# Side-chain variation in a minibinder against a Bacteroidales carrier domain-containing protein

The target was a carrier domain-containing protein from Bacteroidales.

Target sequence: MTKEEILQQLNDIFRRVLNNKLTLTYDMSAKDVDGWDSMTNLMLIGEIEKHYDIHFKMREIVKLANVGELCDTILKKIA

Starting binder sequence: NEEDEVYTLEDTRELATYEGELIGLLAPKIKPSKKEGEAKRLHDRMKRNHKGVKEYLEDDGGDPEERRKKLVRNINSLLRSAYAHFQILKEEAQ

Here is the predicted structure of the unmutated complex.
């Protein structure tokens, strides 16, 4: 599975959880995405964990700088 | 395992900010809930855990390893409580 494929799947997850139509780019962060706050961030992480059957450590959740880093972390965990 | 995690002071400050934001966002969800009592208990536990994280930042002394374990337990307990509250909200949205 490639980073681009992960990004496309994240588009679907983010749109559903945040109820928006935004198309993600790698450099986007919570400040760039309406509805992405501490609560929805944990909801997003929970859905991602379920989708890929992976687990995020708290440090990984708090330290994410952008969508690209999120994709990289997912890719590393599914490998 | 999760209890083996080590947080720098910078990591802990960032986490404390995140926890405060989370608590504030979940507080308005308590009263509308059909499970208000449970939601209130979860929220109160989150606030106690958050206070414990802030106290760690104040360097109140004691055994360093016990301080570290307490920090990690507070962090994990807060997250579990937040997820439990999310489950209530998700069930009520169905």
């Amino acid at each position: 599975m490639t980073k681009e494929e992960i990004l496309q799947q994240l588009n679907d997850i983010f749109r559903r959880v945040l109820n928006n139509k935004l198309t993600l780019t790698y450099d986007m962060s919570a400040k760039d995405v309406d509805g992405w706050d501490s609560m929805t961030n944990l909801m997003l992480i929970g859905e991602i964990e379920k989708h890929y059957d992976i687990h995020f450590k708290m440090r990984e959740i708090v330290k994410l700088a952008n969508v690209g880093e999120l994709c990289d972390t997912i890719l590393k965990k599914i490998a | 395992n999760e209890e083996d995690e080590v947080y720098t002071l910078e990591d802990t400050r960032e986490l404390a900010t995140y926890e405060g934001e989370l608590i504030g966002l979940l507080a308005p969800k308590i009263k509308p809930s059909k499970k208000e009592g449970e939601a209130k208990r979860l929220h109160d536990r989150m606030k106690r855990n958050h206070k414990g994280v802030k106290e760690y930042l104040e360097d109140d002394g004691g055994d360093p390893e016990e301080r570290r374990k307490k920090l990690v337990r507070n962090i994990n307990s807060l997250l579990r409580s937040a997820y439990a509250h999310f489950q209530i909200l998700k069930e009520e949205a169905q």

Every statement about binding here rests on a predicted interface, with structures and outcomes alike computed rather than measured.

## The first helix and the N-terminal loop

The first step, Leu22→Val in the binder's first helix, was predicted to weaken binding greatly. Leucine had rested against the target's Ser38, Met39 and Leu42, whereas the valine variant could not be placed reliably on the target. The shorter side chain probably fell short of this largely nonpolar patch, and leucine was retained.

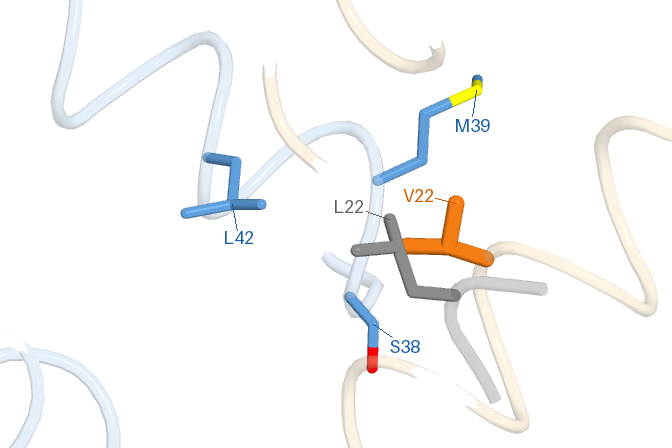
Leu22→Val overlaid on the earlier pose near target Ser38, Met39 and Leu42, with the old side chain gray, the new one orange and target residues blue. Here and below, any dashes link polar atoms that lie close in one sampled model; the description keeps to bonds found in a majority of the models.

Asp11→Glu, in the same helix, came out ahead in the prediction and was carried forward. Aspartate had formed salt bridges with the target's Arg59 and Lys63. Glutamate kept the bridge to Arg59 and lay against both side chains, suggesting that its extra methylene added useful packing while preserving the charge.

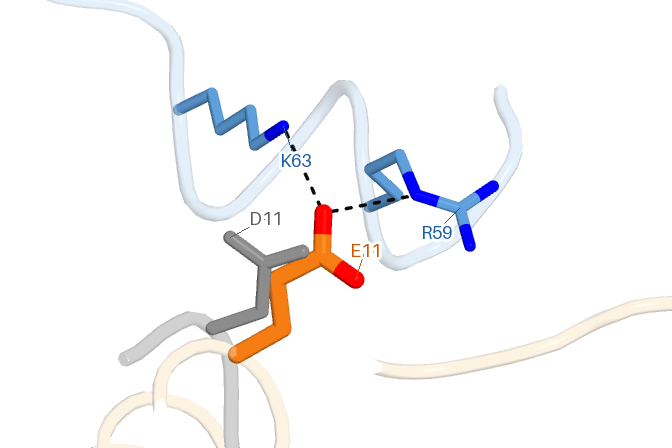
Asp11→Glu beside target Arg59 and Lys63.

With Val6→Glu, in the N-terminal loop, the design was expected to be a much weaker binder than the best design so far. Valine's backbone had hydrogen-bonded to the target's Arg59, and the variant had no dependable binding mode. Glutamate offers the same backbone, so that bond alone did not explain the loss.

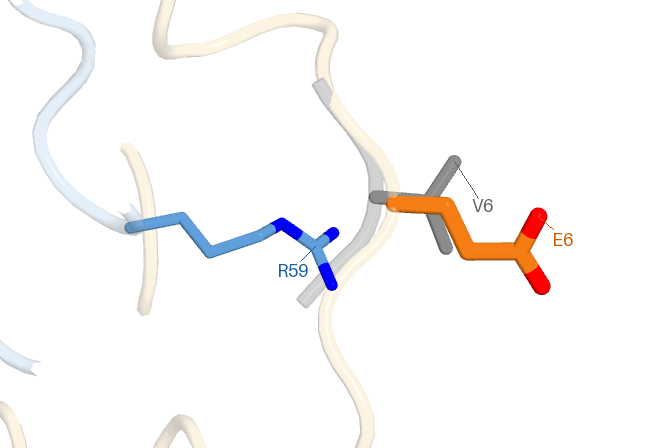
Val6→Glu beside target Arg59.

The neighboring mutation Glu5→Leu came out far behind in the prediction. Glutamate had leaned on the target's Lys57 and paired its charge with both Lys57 and Arg59. Leucine cannot form salt bridges, which may be why the binder's placement became uncertain.

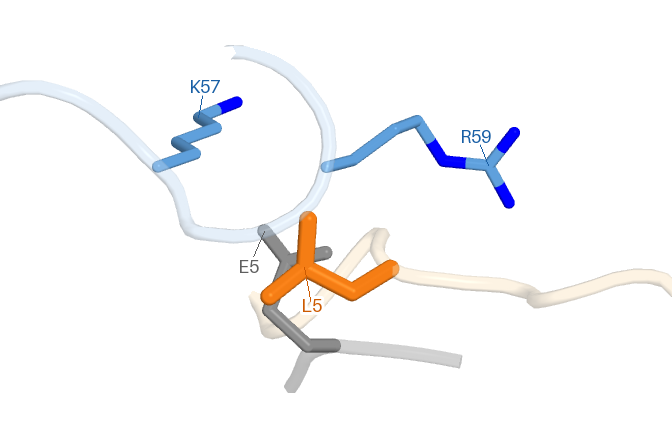
Glu5→Leu with target Lys57 and Arg59.

Glu5→Tyr was predicted to weaken binding, so glutamate stayed. The ring settled against the target's Arg59, but the salt bridges from this position disappeared, as did the links from the binder's Val6 backbone and Glu11 carboxylate to Arg59. Both substitutions suggested that an acidic residue helped hold the loop against this basic patch.

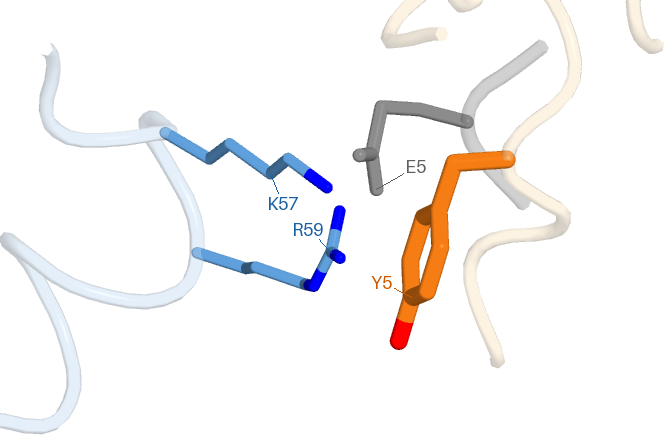
Glu5→Tyr with target Lys57 and Arg59.

## The nonpolar surface around target Met58 and Met39

The variant carrying Leu15→Val, in the first helix, was predicted to bind far more tightly and became the best design so far. Valine touched the target's Met58 and Val62, just as leucine had, but nearby contacts shifted. The binder's Tyr7 gained a hydrogen bond to the target backbone at Arg59, while its Tyr18 gained one at Leu42 and traded packing against Leu42 for Ile61. The binder's Glu5 lost its bridge to target Arg59, and its Leu22 lost contact with target Ser38. The smaller side chain may have let the helix seat itself more favorably.

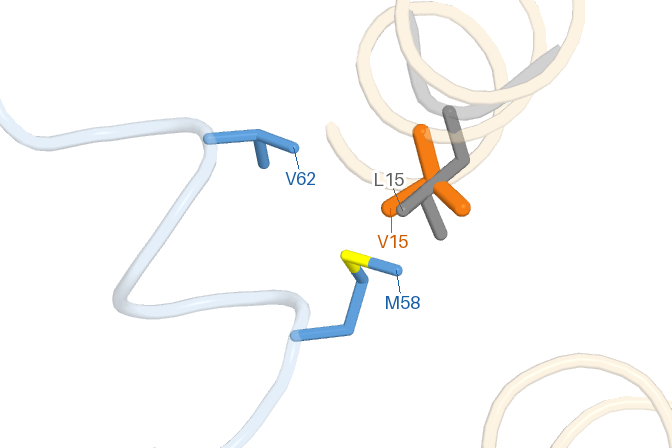
Leu15→Val against target Met58 and Val62.

The next step combined Glu21→Leu with Leu22→Tyr and came out far behind in the prediction. Glu21 had hydrogen-bonded to the target's Ser38 and Leu22 had touched its Met39, but no convincing complex emerged for the variant. The lost bond, crowding by the ring, or both could have been responsible.

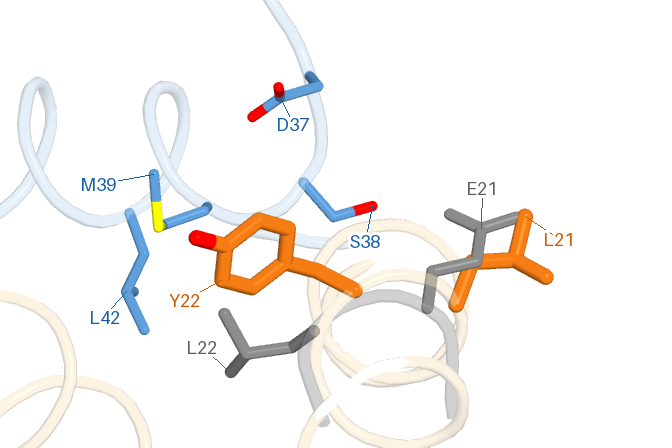
Glu21→Leu and Leu22→Tyr superimposed on the earlier pose, with target Asp37, Ser38, Met39 and Leu42.

Leu78→Phe and Phe86→Leu, in the third helix, were together predicted to strengthen binding, and both were kept. Phe78 reached the target's Met58, whereas leucine had made no lasting contact, and Leu86 still covered target Met39, Leu42 and Met43. Elsewhere in the binder, Leu22 regained target Ser38, Leu79 reached target Ile61, and Tyr18 lost its bond to the backbone of target Leu42. Redistributing hydrophobic bulk plausibly improved the fit, although neither mutation could be credited alone.

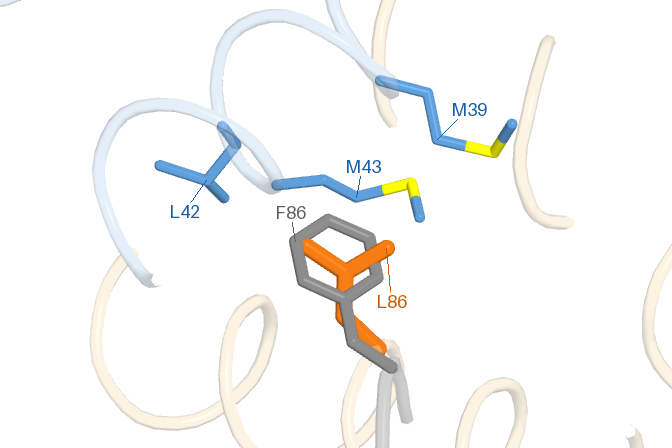
Phe86→Leu against target Met39, Leu42 and Met43.

Leu22→Gln was expected to give a much weaker binder. Leucine had been lying against the target's Ser38 and Met39, and with glutamine the binder found no well-defined position. A polar amide was presumably a poor partner for the methionine.

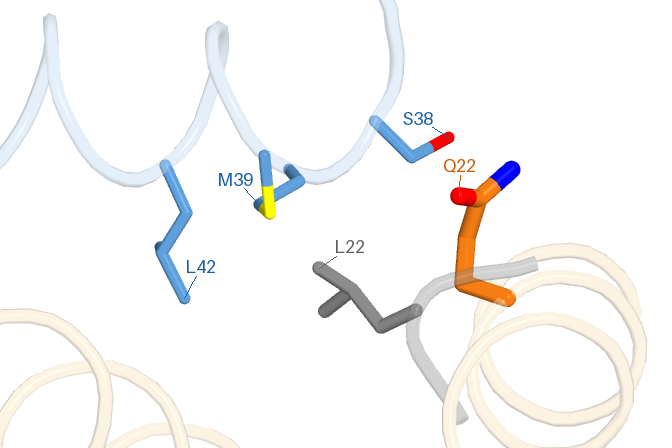
Leu22→Gln overlaid on the earlier pose, with target Ser38, Met39 and Leu42.

## The polar margins and the patch at target Ser38

Pairing the reversion Glu11→Asp with Tyr83→Arg was predicted to weaken binding sharply. Glu11 had bridged to the target's Arg59 and Lys63, while Tyr83, in the third helix, had covered target Leu42 and Gly46 and hydrogen-bonded to Glu49. The variant's contacts could not be assigned with confidence. Aspartate had already compared poorly with glutamate, so the arginine's share of the loss remained unclear.

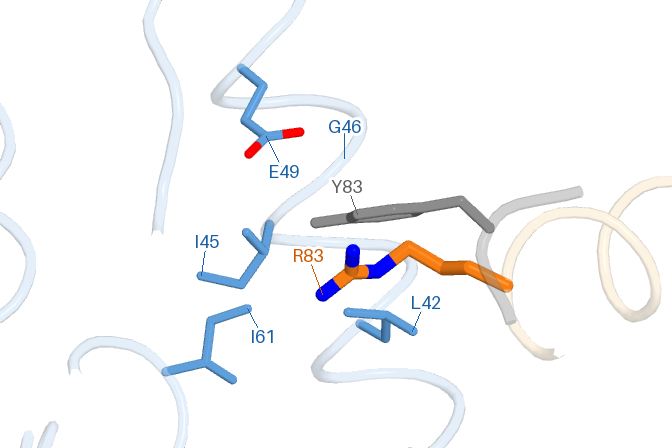
Tyr83→Arg placed on the earlier pose, with target Leu42, Ile45, Gly46, Glu49 and Ile61.

Ala27→Lys in the first helix, together with Lys31→Glu in the following loop, came out behind in the prediction. Neither position engaged the target consistently before or after. The binder's nearby Lys29 did lose contact with target Met39, pointing to a possible indirect effect.

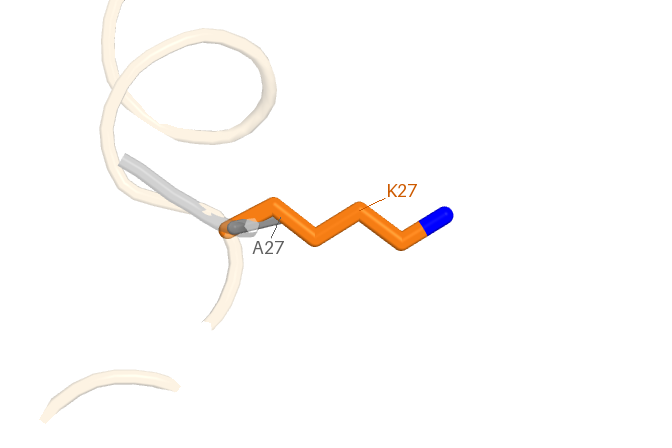
Ala27→Lys, with no target residue near enough to be drawn.

With Leu22→Met, the design was predicted to bind more weakly. Methionine preserved the contacts with the target's Ser38 and Met39 and even added Leu42, so the contacts did not account for the result. Leucine may have offered a better shape with less flexibility to lose on binding.

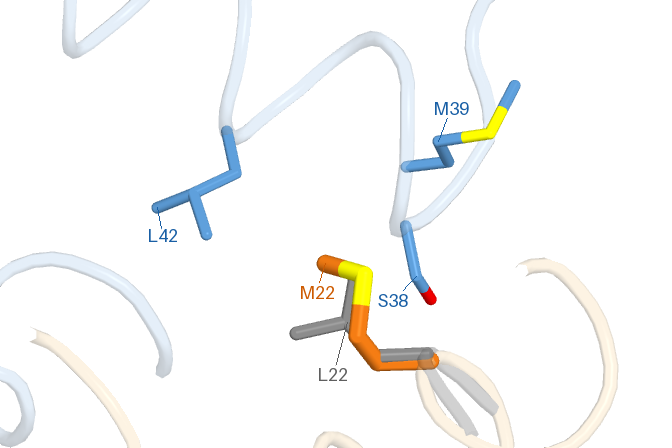
Leu22→Met against target Ser38, Met39 and Leu42.

Glu21→Arg left predicted binding essentially unchanged and was not adopted. The hydrogen bond to the target's Ser38 gave way to a glancing contact, implying that it contributed little. This cast suspicion on Tyr22 in the earlier double mutation, though Leu21 was never examined alone.

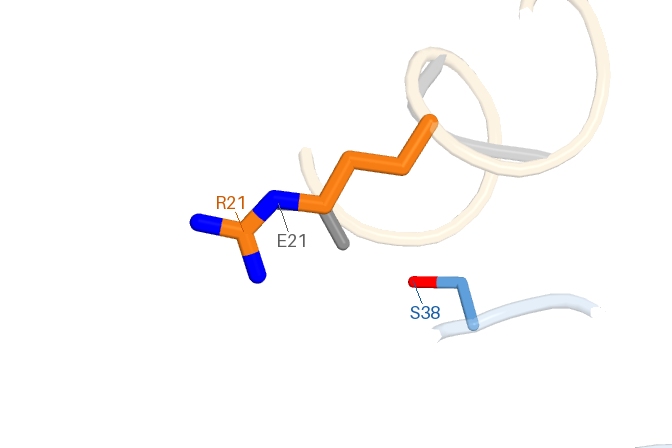
Glu21→Arg beside target Ser38.

Tyr83→Gln came out about level with the best design so far, which kept its tyrosine. Glutamine no longer covered the target's Gly46 but still touched Leu42 and hydrogen-bonded to Glu49. The aromatic ring thus seemed dispensable when those interactions survived.

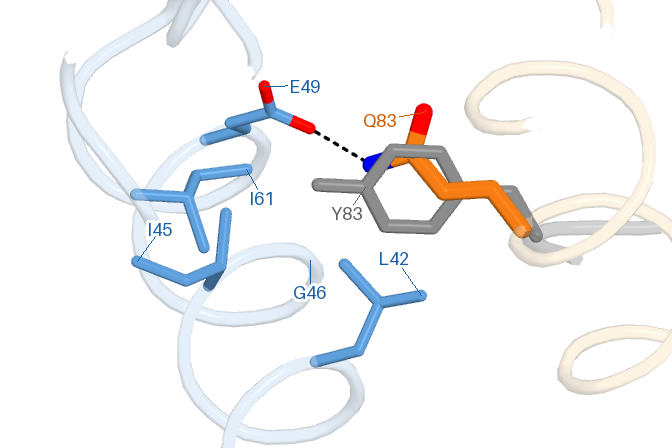
Tyr83→Gln among target Leu42, Ile45, Gly46, Glu49 and Ile61.

## The two helices near target Met58 and Ile61

Glu19→Met, in the first helix, made no appreciable difference to predicted binding and was set aside. Old and new side chains only grazed the target's Met58, so the added hydrophobicity apparently found little to cover.

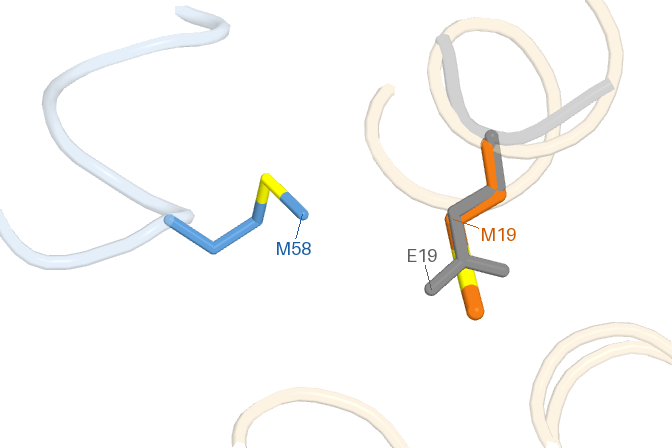
Glu19→Met near target Met58.

At the same position, Glu19→Lys was expected to produce a far weaker binder. The variant could not be positioned reliably, a result that glutamate's marginal contact with target Met58 did not explain. Because neutral methionine was tolerated, the positive charge was a likelier cause than the loss of the acid.

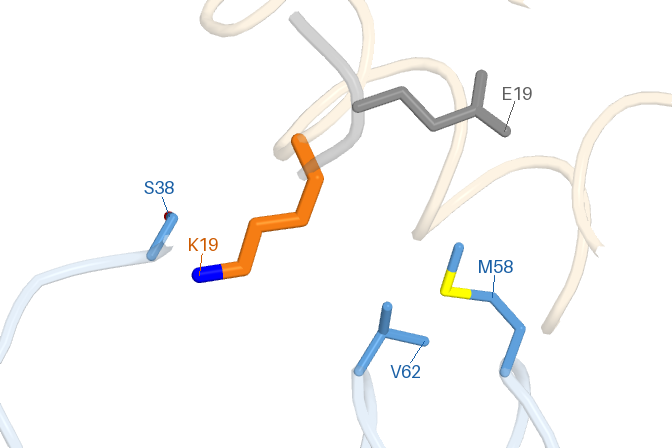
Glu19→Lys superimposed on the earlier pose, with target Ser38, Met58 and Val62.

Tyr18→Asp in the first helix and Leu89→Val in the third together came out far behind in the prediction. Tyr18 had hydrogen-bonded to the target's Asn41 and Ser38 backbone while nestling among Ser38, Met58, Ile61 and Val62; Leu89 had merely brushed target Met39. No trustworthy arrangement of the complex remained. Replacing so central a ring with a short acid was the more plausible cause, but the step did not separate the mutations.

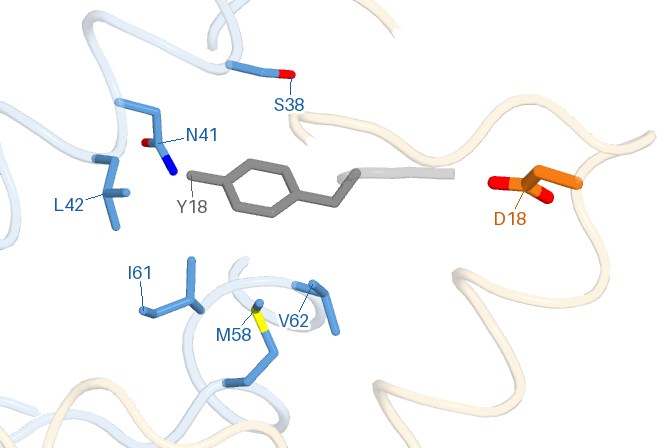
Tyr18→Asp overlaid on the earlier pose, with target Ser38, Asn41, Leu42, Met58, Ile61 and Val62.

A variant with Glu11→His and Leu79→Arg was predicted to bind much more weakly. His11 touched the target's Arg59 but bridged to neither it nor Lys63. Arg79 kept leucine's contacts with target Met58 and Ile61, lost Leu42, and gained a salt bridge to Glu49 and a hydrogen bond to the Phe56 backbone. The binder's Val6 and Phe78 also lost their holds on target Arg59 and Met58, respectively. The new polar interactions apparently could not offset the combined losses.

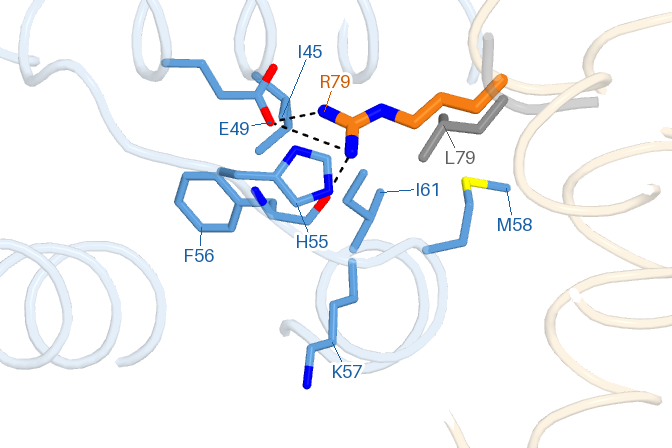
Leu79→Arg among target Ile45, Glu49, His55, Phe56, Lys57, Met58 and Ile61.

## The interface as a whole

The best design overall carried Asp11→Glu, Leu15→Val, Leu78→Phe and Phe86→Leu. Its interface was modelled with confidence, and it was expected to be a far stronger binder than the starting design.

Final binder sequence: NEEDEVYTLEETREVATYEGELIGLLAPKIKPSKKEGEAKRLHDRMKRNHKGVKEYLEDDGGDPEERRKKLVRNINSFLRSAYAHLQILKEEAQ

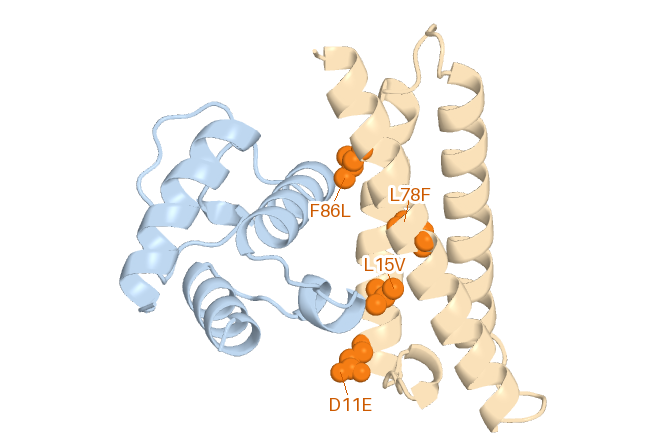
The final complex, with the target pale blue, the binder pale orange and side chains that differ from the start as orange spheres.

The predictions favored a closely fitted hydrophobic center over the target's Met39, Leu42, Met58, Ile61 and Val62. On the binder, this meant a small valine at 15, leucine at 22, and Phe78 combined with Leu86. Tyr18, which both packed and hydrogen-bonded, and the nonpolar Leu79 also appeared central, although each was changed only alongside another residue. Facing the target's basic Lys57, Arg59 and Lys63, the preferred binder residues were glutamates at 5 and 11, with valine retained at 6.

The binder's margins allowed more freedom, accepting methionine at 19, arginine at 21 and glutamine at 83. The predictions argued against removing the acid at 5, shortening it at 11, introducing glutamate at 6 or lysine at 19, and replacing Leu22 with a shorter, more polar or more flexible side chain.